A nanobody against a bacterial transglycosylase

Our starting design is a nanobody that lies across a bacterial transglycosylase, reaching it with all three CDR loops. Every structure and outcome here is a prediction, and none draws on binding measurements.

The target sequence: MKVTCDGCNKAFDPTNKMLIEHRMQGDLIEVYFNCPICKKKHHVCWHNSETKNLQKLIHKAENAKDGEKVAEYRDKLKTAMDKLNNRT

The starting nanobody, numbered sequentially rather than by an antibody scheme: EVQLQASGGGLVQPGGSLRLSCAASGIILNLSDMSWYRQAPGKQREVVATIRSFGSTNYQDSVEGRFTISRDMAKNTVYLQMNSLKPEDTAVYFCNAFDQAKRFEDYWGQGTQVTVSS

In silico complex, binder last:
């Protein structure tokens, strides 16, 4: 599935390997990617220590085969991400 | 809009094989964890297999070695190859996507019935 860059108006296939995390001040992490064609920076989302820890907890729950914990942590992660990224 | 369309269920004898397909639209498989869940009558829905956005896999113990989750990026489709089927595998099977990039939301497909009966 392709995404179109609004800088060069060209399409590309996004991957997880394109995502860059940059630690900012105040317990804030920016996730972004650079267009593979024109190199324009595209902001994806903000993370912080809480949301990163929730990602780790989901992974641990998956490895432990604990489906109830996976569902719980996914819901908590969504709520925390919505707050951090001003989504409602 | 995200849509997940599961198919490939049916009636099969013990020891048989089926391949389930989950055609996805509105999501990017490289940025999502994709899972198959199943729900047998009178039981809670349980995760069967997961393929993570980076490609690693995880299986429920009762299906490991018999089931294989895979994906085809060109078709934006996830598969569950089910071999050596047992009556205990009888359930409705559901496709699930969890966005790992931006929204961190679950999306669910409609179920497909798998029945293993002699």
């Amino acid at each position: 599935m392709k995404v179109t860059c609004d800088g060069c108006n060209k399409a590309f296939d996004p991957t997880n390997k394109m995502l860059i995390e940059h630690r900012m001040q105040g317990d804030l992490i920016e996730v972004y990617f650079n267009c593979p064609i024109c190199k324009k920076k595209h902001h994806v989302c903000w993370h912080n220590s809480e949301t990163k820890n929730l990602q780790k907890l989901i992974h641990k729950a998956e490895n432990a085969k604990d489906g109830e914990k996976v569902a719980e942590y996914r819901d908590k992660l969504k709520t925390a991400m919505d707050k951090l990224n001003n989504r409602t | 809009e995200v849509q997940l369309q599961a198919s490939g269920g049916g009636l099969v004898q013990p020891g048989g094989s089926l391949r389930l397909s989950c055609a996805a639209s509105g999501i990017i498989l490289n940025l999502s964890d994709m899972s198959w869940y199943r729900q047998a009558p009178g039981k809670q829905r349980e995760v069967v297999a997961t393929i993570r956005s980076f490609g690693s896999t995880n299986y429920q113990d009762s299906v490991e070695g018999r089931f294989t989750i895979s994906r085809d990026m060109a078709k934006n489709t996830v598969y569950l190859q089910m071999n050596s089927l047992k009556p205990e595998d009888t359930a409705v099977y559901f496709c699930n996507a969890f966005d790992q990039a931006k929204r961190f939301e679950d999306y669910w497909g409609q179920g497909t019935q798998v029945t293993v009966s002699s």

CDR1 rests on the target's Met1 and the stretch from Pro14 to Asn16. CDR2 also touches Asn16 and extends to His59, Glu62, Asn63 and Lys65. CDR3 sets two phenylalanines against a patch that includes the target's Leu77 and Met81, and forms salt bridges with Arg74 and Lys78. Each mutant is compared with the parent, the best design up to that point.

We begin with L31V in CDR1, where the leucine lies against the target's Pro14 and Asn16. The mutant is far less likely to bind, by the model, which cannot place it on the target with confidence. Valine is shorter and branches next to the backbone, so it may fail to fill the space leucine occupies.

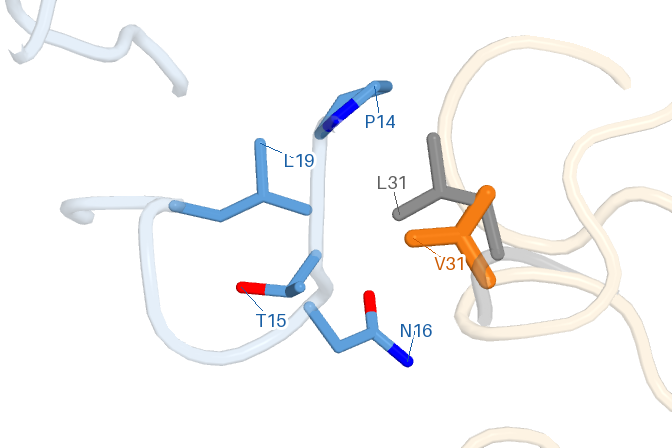
L31V laid onto the parent's pose, with the old side chain in gray, the new one in orange, and the target's Pro14, Thr15, Asn16 and Leu19 in blue. Only one of the repeated predictions is pictured each time, with dashes for its possible hydrogen bonds; a bond that most other predictions lack is treated as absent in the text.

N58I changes a CDR2 asparagine that hydrogen-bonds to the target's Lys65 and the backbone of Glu62. This mutant is predicted to bind better and becomes the parent. Isoleucine nestles against those same residues, and the binder's Arg52 gains a hydrogen bond to the backbone of target His59. Glutamate and lysine have nonpolar stems, and covering them may be worth more than exposed hydrogen bonds.

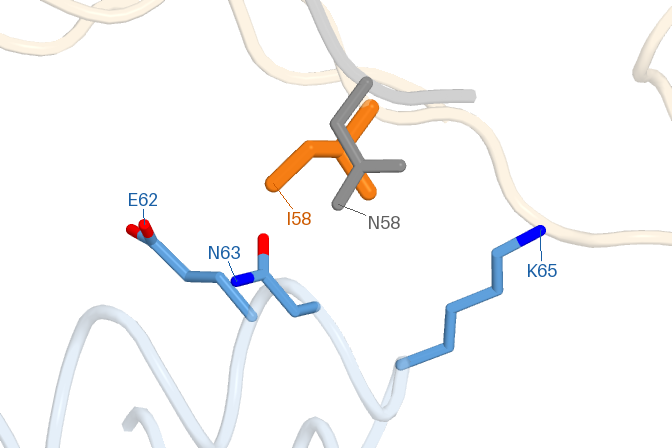
N58I with the target's Glu62, Asn63 and Lys65.

In CDR3, D106F replaces an aspartate that forms a salt bridge with the target's Arg74. By the score, it is far inferior. The phenylalanine finds no lasting partner, and the nanobody moves, gaining contacts with the target's Ala71, Arg74 and Asp75 while losing hydrogen bonds to Asn16 and His59. The salt bridge may help hold the original orientation.

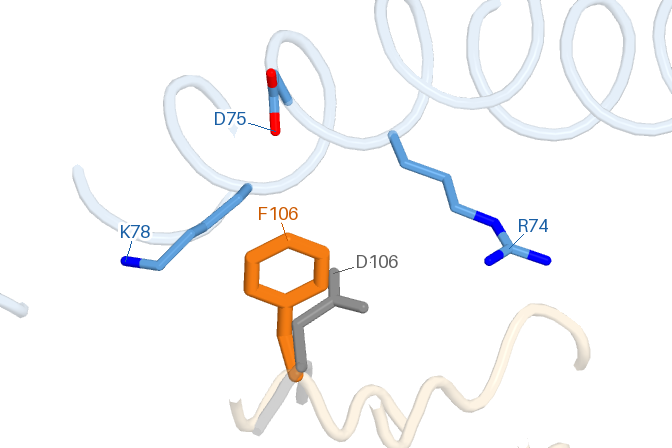
D106F with the target's Arg74, Asp75 and Lys78, the old binder laid onto the new pose.

K102P alters a CDR3 lysine that leans on the target's Val44 and hydrogen-bonds through its backbone to Arg87. The model predicts worse binding. Proline keeps the backbone bond but loses Val44, so the cost could come from that lost contact or from constraining the loop.

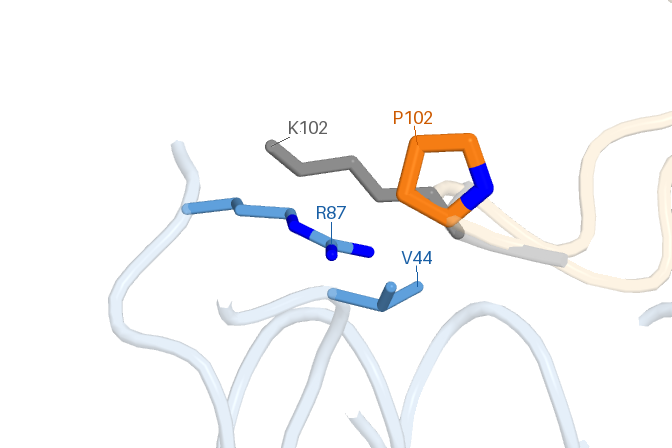
K102P with the target's Val44 and Arg87.

Next is S53D in CDR2, where serine hydrogen-bonds to the target's Asn16 through both backbone and side chain. Predicted binding is about the same, and the parent stays. Aspartate retains only the backbone bond, while the binder's Glu105 picks up a salt bridge with target Lys78. The serine hydroxyl appears dispensable.

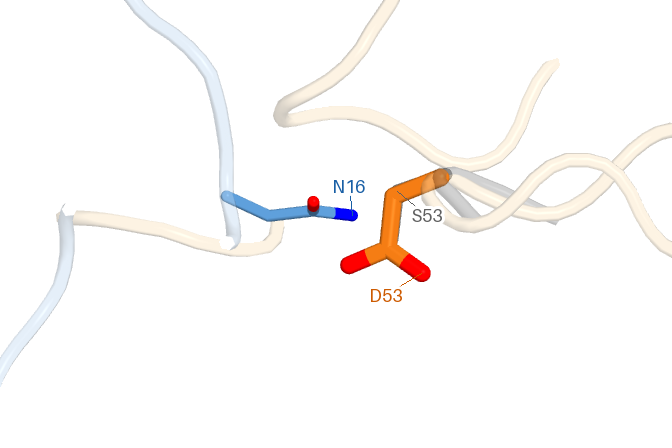
S53D with the target's Asn16.

With N30Y we return to CDR1, to an asparagine that hydrogen-bonds to the backbone of the target's Pro14 and, through its own backbone, to Asn16. The mutant is inferior by the score. Tyrosine keeps the Asn16 bond and lies over Pro14 and Thr15, but the Pro14 hydrogen bond goes, as does the binder's Ile28 contact with target Met1. The ring may be nudging its neighbors out of place.

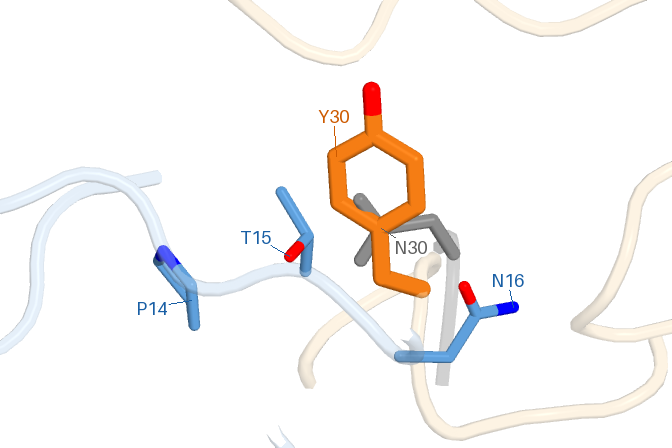
N30Y with the target's Pro14, Thr15 and Asn16.

L31S changes the CDR1 leucine, which in this parent touches the target's Asn16. Binding is predicted to be far worse, and no reliable placement emerges. Serine and valine differ in polarity but are both shorter than leucine, which suggests that this site needs leucine's reach and bulk.

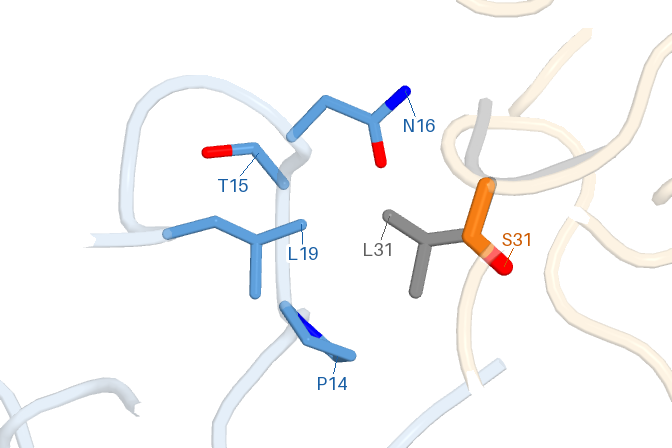
L31S with the target's Pro14, Thr15, Asn16 and Leu19.

G26Y puts a ring on a CDR1 glycine that only grazes the target's Met1. By the model, this mutant is much less likely to bind. Tyrosine makes no consistent contact with the target, and the contacts do not explain so large a drop. Perhaps the loop needs a backbone shape that glycine adopts easily.

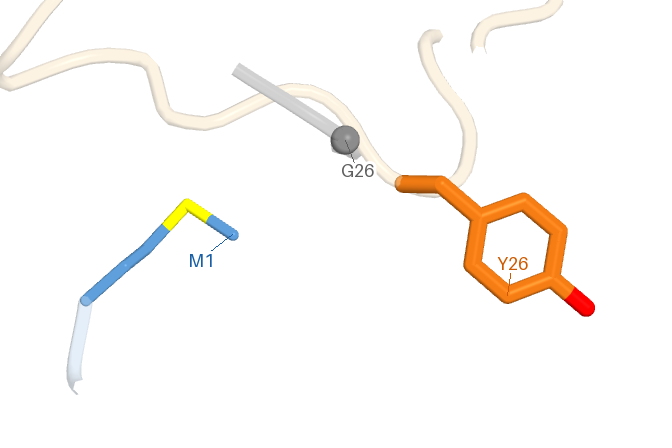
G26Y with the target's Met1.

F54Y adds a hydroxyl to the CDR2 phenylalanine resting against the target's Asn16. The score is essentially unchanged, so we keep the parent. Tyrosine makes the same contact, suggesting that the ring does the work and the hydroxyl adds little.

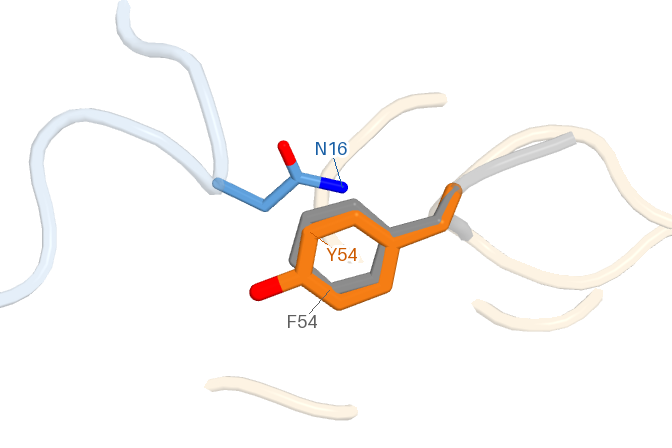
F54Y with the target's Asn16.

I28V trims the CDR1 isoleucine that touches the target's Met1 and Pro14. The mutant is predicted to bind about as well as the parent, which stays. Valine reaches both residues, so the extra carbon seems unnecessary.

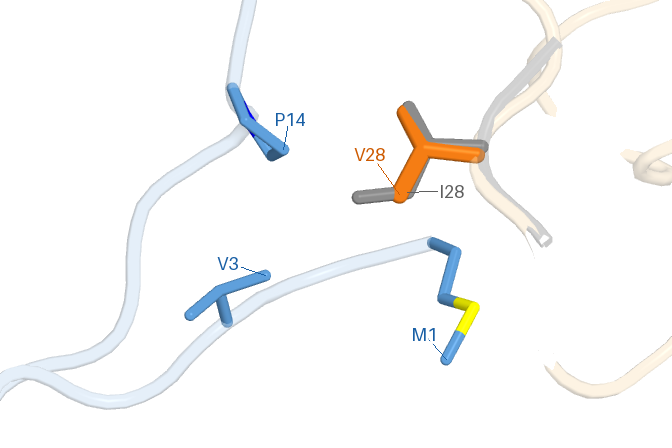
I28V with the target's Met1, Val3 and Pro14.

A101F enlarges a CDR3 alanine that just brushes the target's Val44 and Cys45. It is superior by the score, and we carry it forward. Phenylalanine settles against the target's Leu19 and Val44, although the binder's Ser53 loses its side-chain bond to Asn16. The ring probably covers a hydrophobic patch that alanine leaves open.

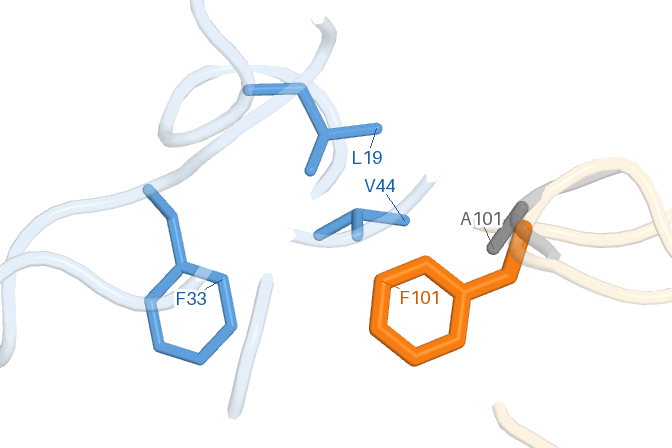
A101F with the target's Leu19, Phe33 and Val44.

E105R reverses the charge of a CDR3 glutamate that lies along the target's Lys78 and forms a salt bridge with it. The model finds this mutant more likely to bind, making it the new parent. Arginine still lies along Lys78 and now pairs with the target's Asp82, one helical turn further on. That pairing apparently outweighs having two positive charges close together.

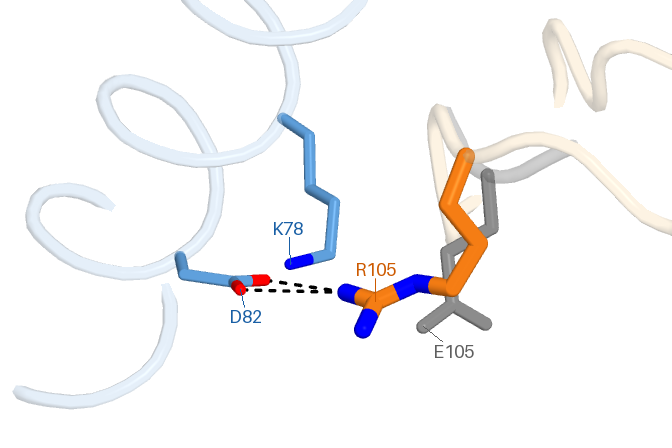
E105R with the target's Lys78 and Asp82.

F101I replaces the CDR3 ring that spans the target's Leu19 and Val44. Predicted binding is far worse. Isoleucine touches Leu19 but misses Val44, and the binder's Leu31 loses its own contact with Leu19. Hydrogen bonds gained elsewhere do not compensate. Hydrophobic character alone seems insufficient here without the breadth of the ring.

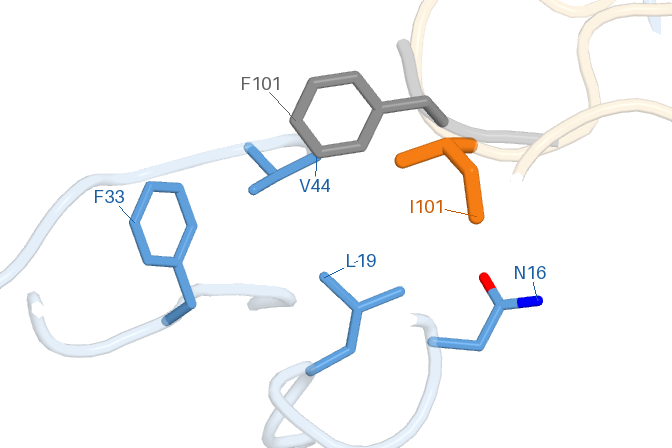
F101I with the target's Asn16, Leu19, Phe33 and Val44.

D106Y changes the CDR3 aspartate paired with the target's Arg74. This mutant is far inferior by the score. Tyrosine does lie against Arg74, but the nanobody moves much as it does with phenylalanine, and CDR1 loses contacts with the target's Asn16 and Leu19. Touching the arginine with a ring appears to be a poor substitute for matching its charge.

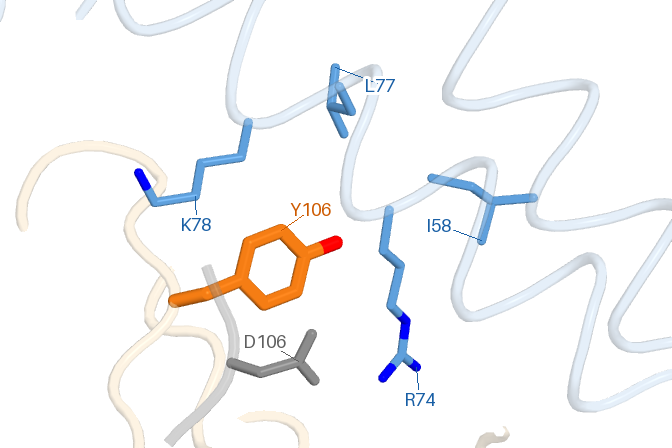
D106Y with the target's Ile58, Arg74, Leu77 and Lys78.

R105K keeps the positive charge of the CDR3 arginine, which runs along the target's Lys78 and pairs with Asp82. The mutant is predicted to bind worse. Lysine keeps the Lys78 contact but forms no salt bridge, probably because it lacks arginine's reach and broad charged tip.

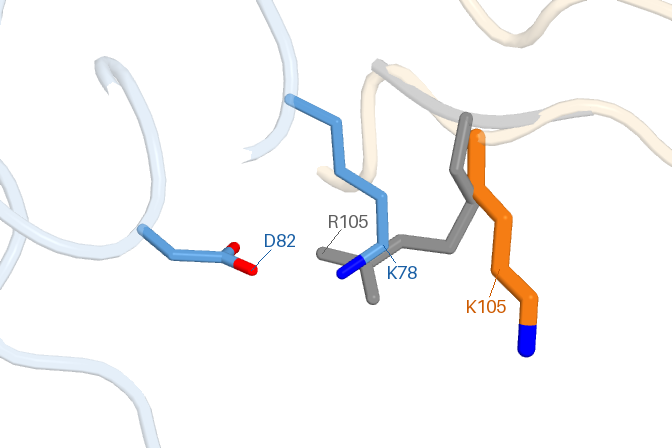
R105K with the target's Lys78 and Asp82.

D106Q offers a neutral amide in place of the aspartate bridging to the target's Arg74. It is less likely to bind, by the model. Glutamine touches Arg74 and hydrogen-bonds to it, which may be why it costs less than the rings. All three replacements remove the negative charge, pointing to that charge as what the site prefers.

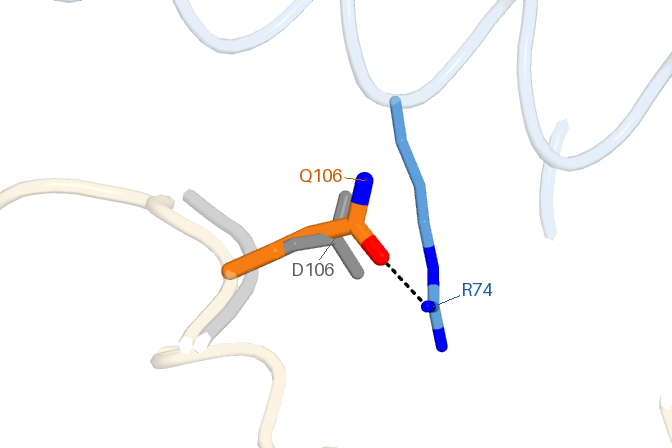
D106Q with the target's Arg74.

The best design overall is N58I+A101F+E105R. It is predicted to bind far better than the starting nanobody, and its modelled interface is confident.

Its sequence: EVQLQASGGGLVQPGGSLRLSCAASGIILNLSDMSWYRQAPGKQREVVATIRSFGSTIYQDSVEGRFTISRDMAKNTVYLQMNSLKPEDTAVYFCNAFDQFKRFRDYWGQGTQVTVSS

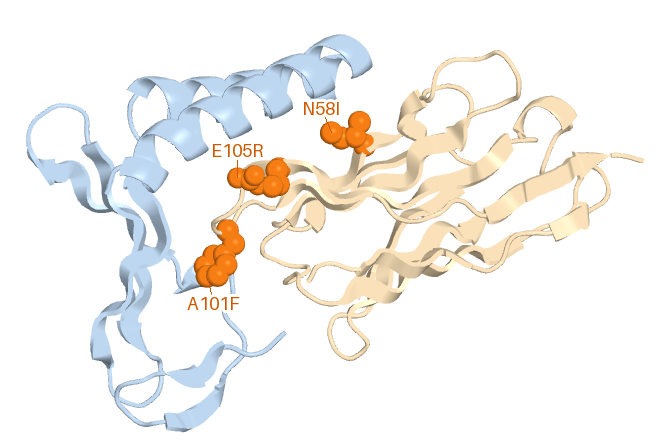
The final complex, with the target in pale blue, the binder in pale orange, and side chains that differ from the start as orange spheres.

So what does this target want? The predictions favor ample hydrophobic side chains around its Leu19: leucine at binder position 31, which also covers Pro14 to Asn16, and phenylalanine at 101, which extends to Val44. They favor isoleucine at 58, against the target's Glu62 and Lys65. Along the target helix carrying Arg74 and Asp82, they favor aspartate at 106 for the former and arginine at 105 for the latter. The binder's Arg52, Phe98 and Phe104 also make extensive contact, though no mutant tests them.

Binder positions 28, 53 and 54 tolerate the modest changes tried. The predictions argue against shortening Leu31, swapping Phe101 for isoleucine or Arg105 for lysine, and removing the charge at 106, especially with a ring. They also disfavor tyrosine at 26 or 30 and proline at 102.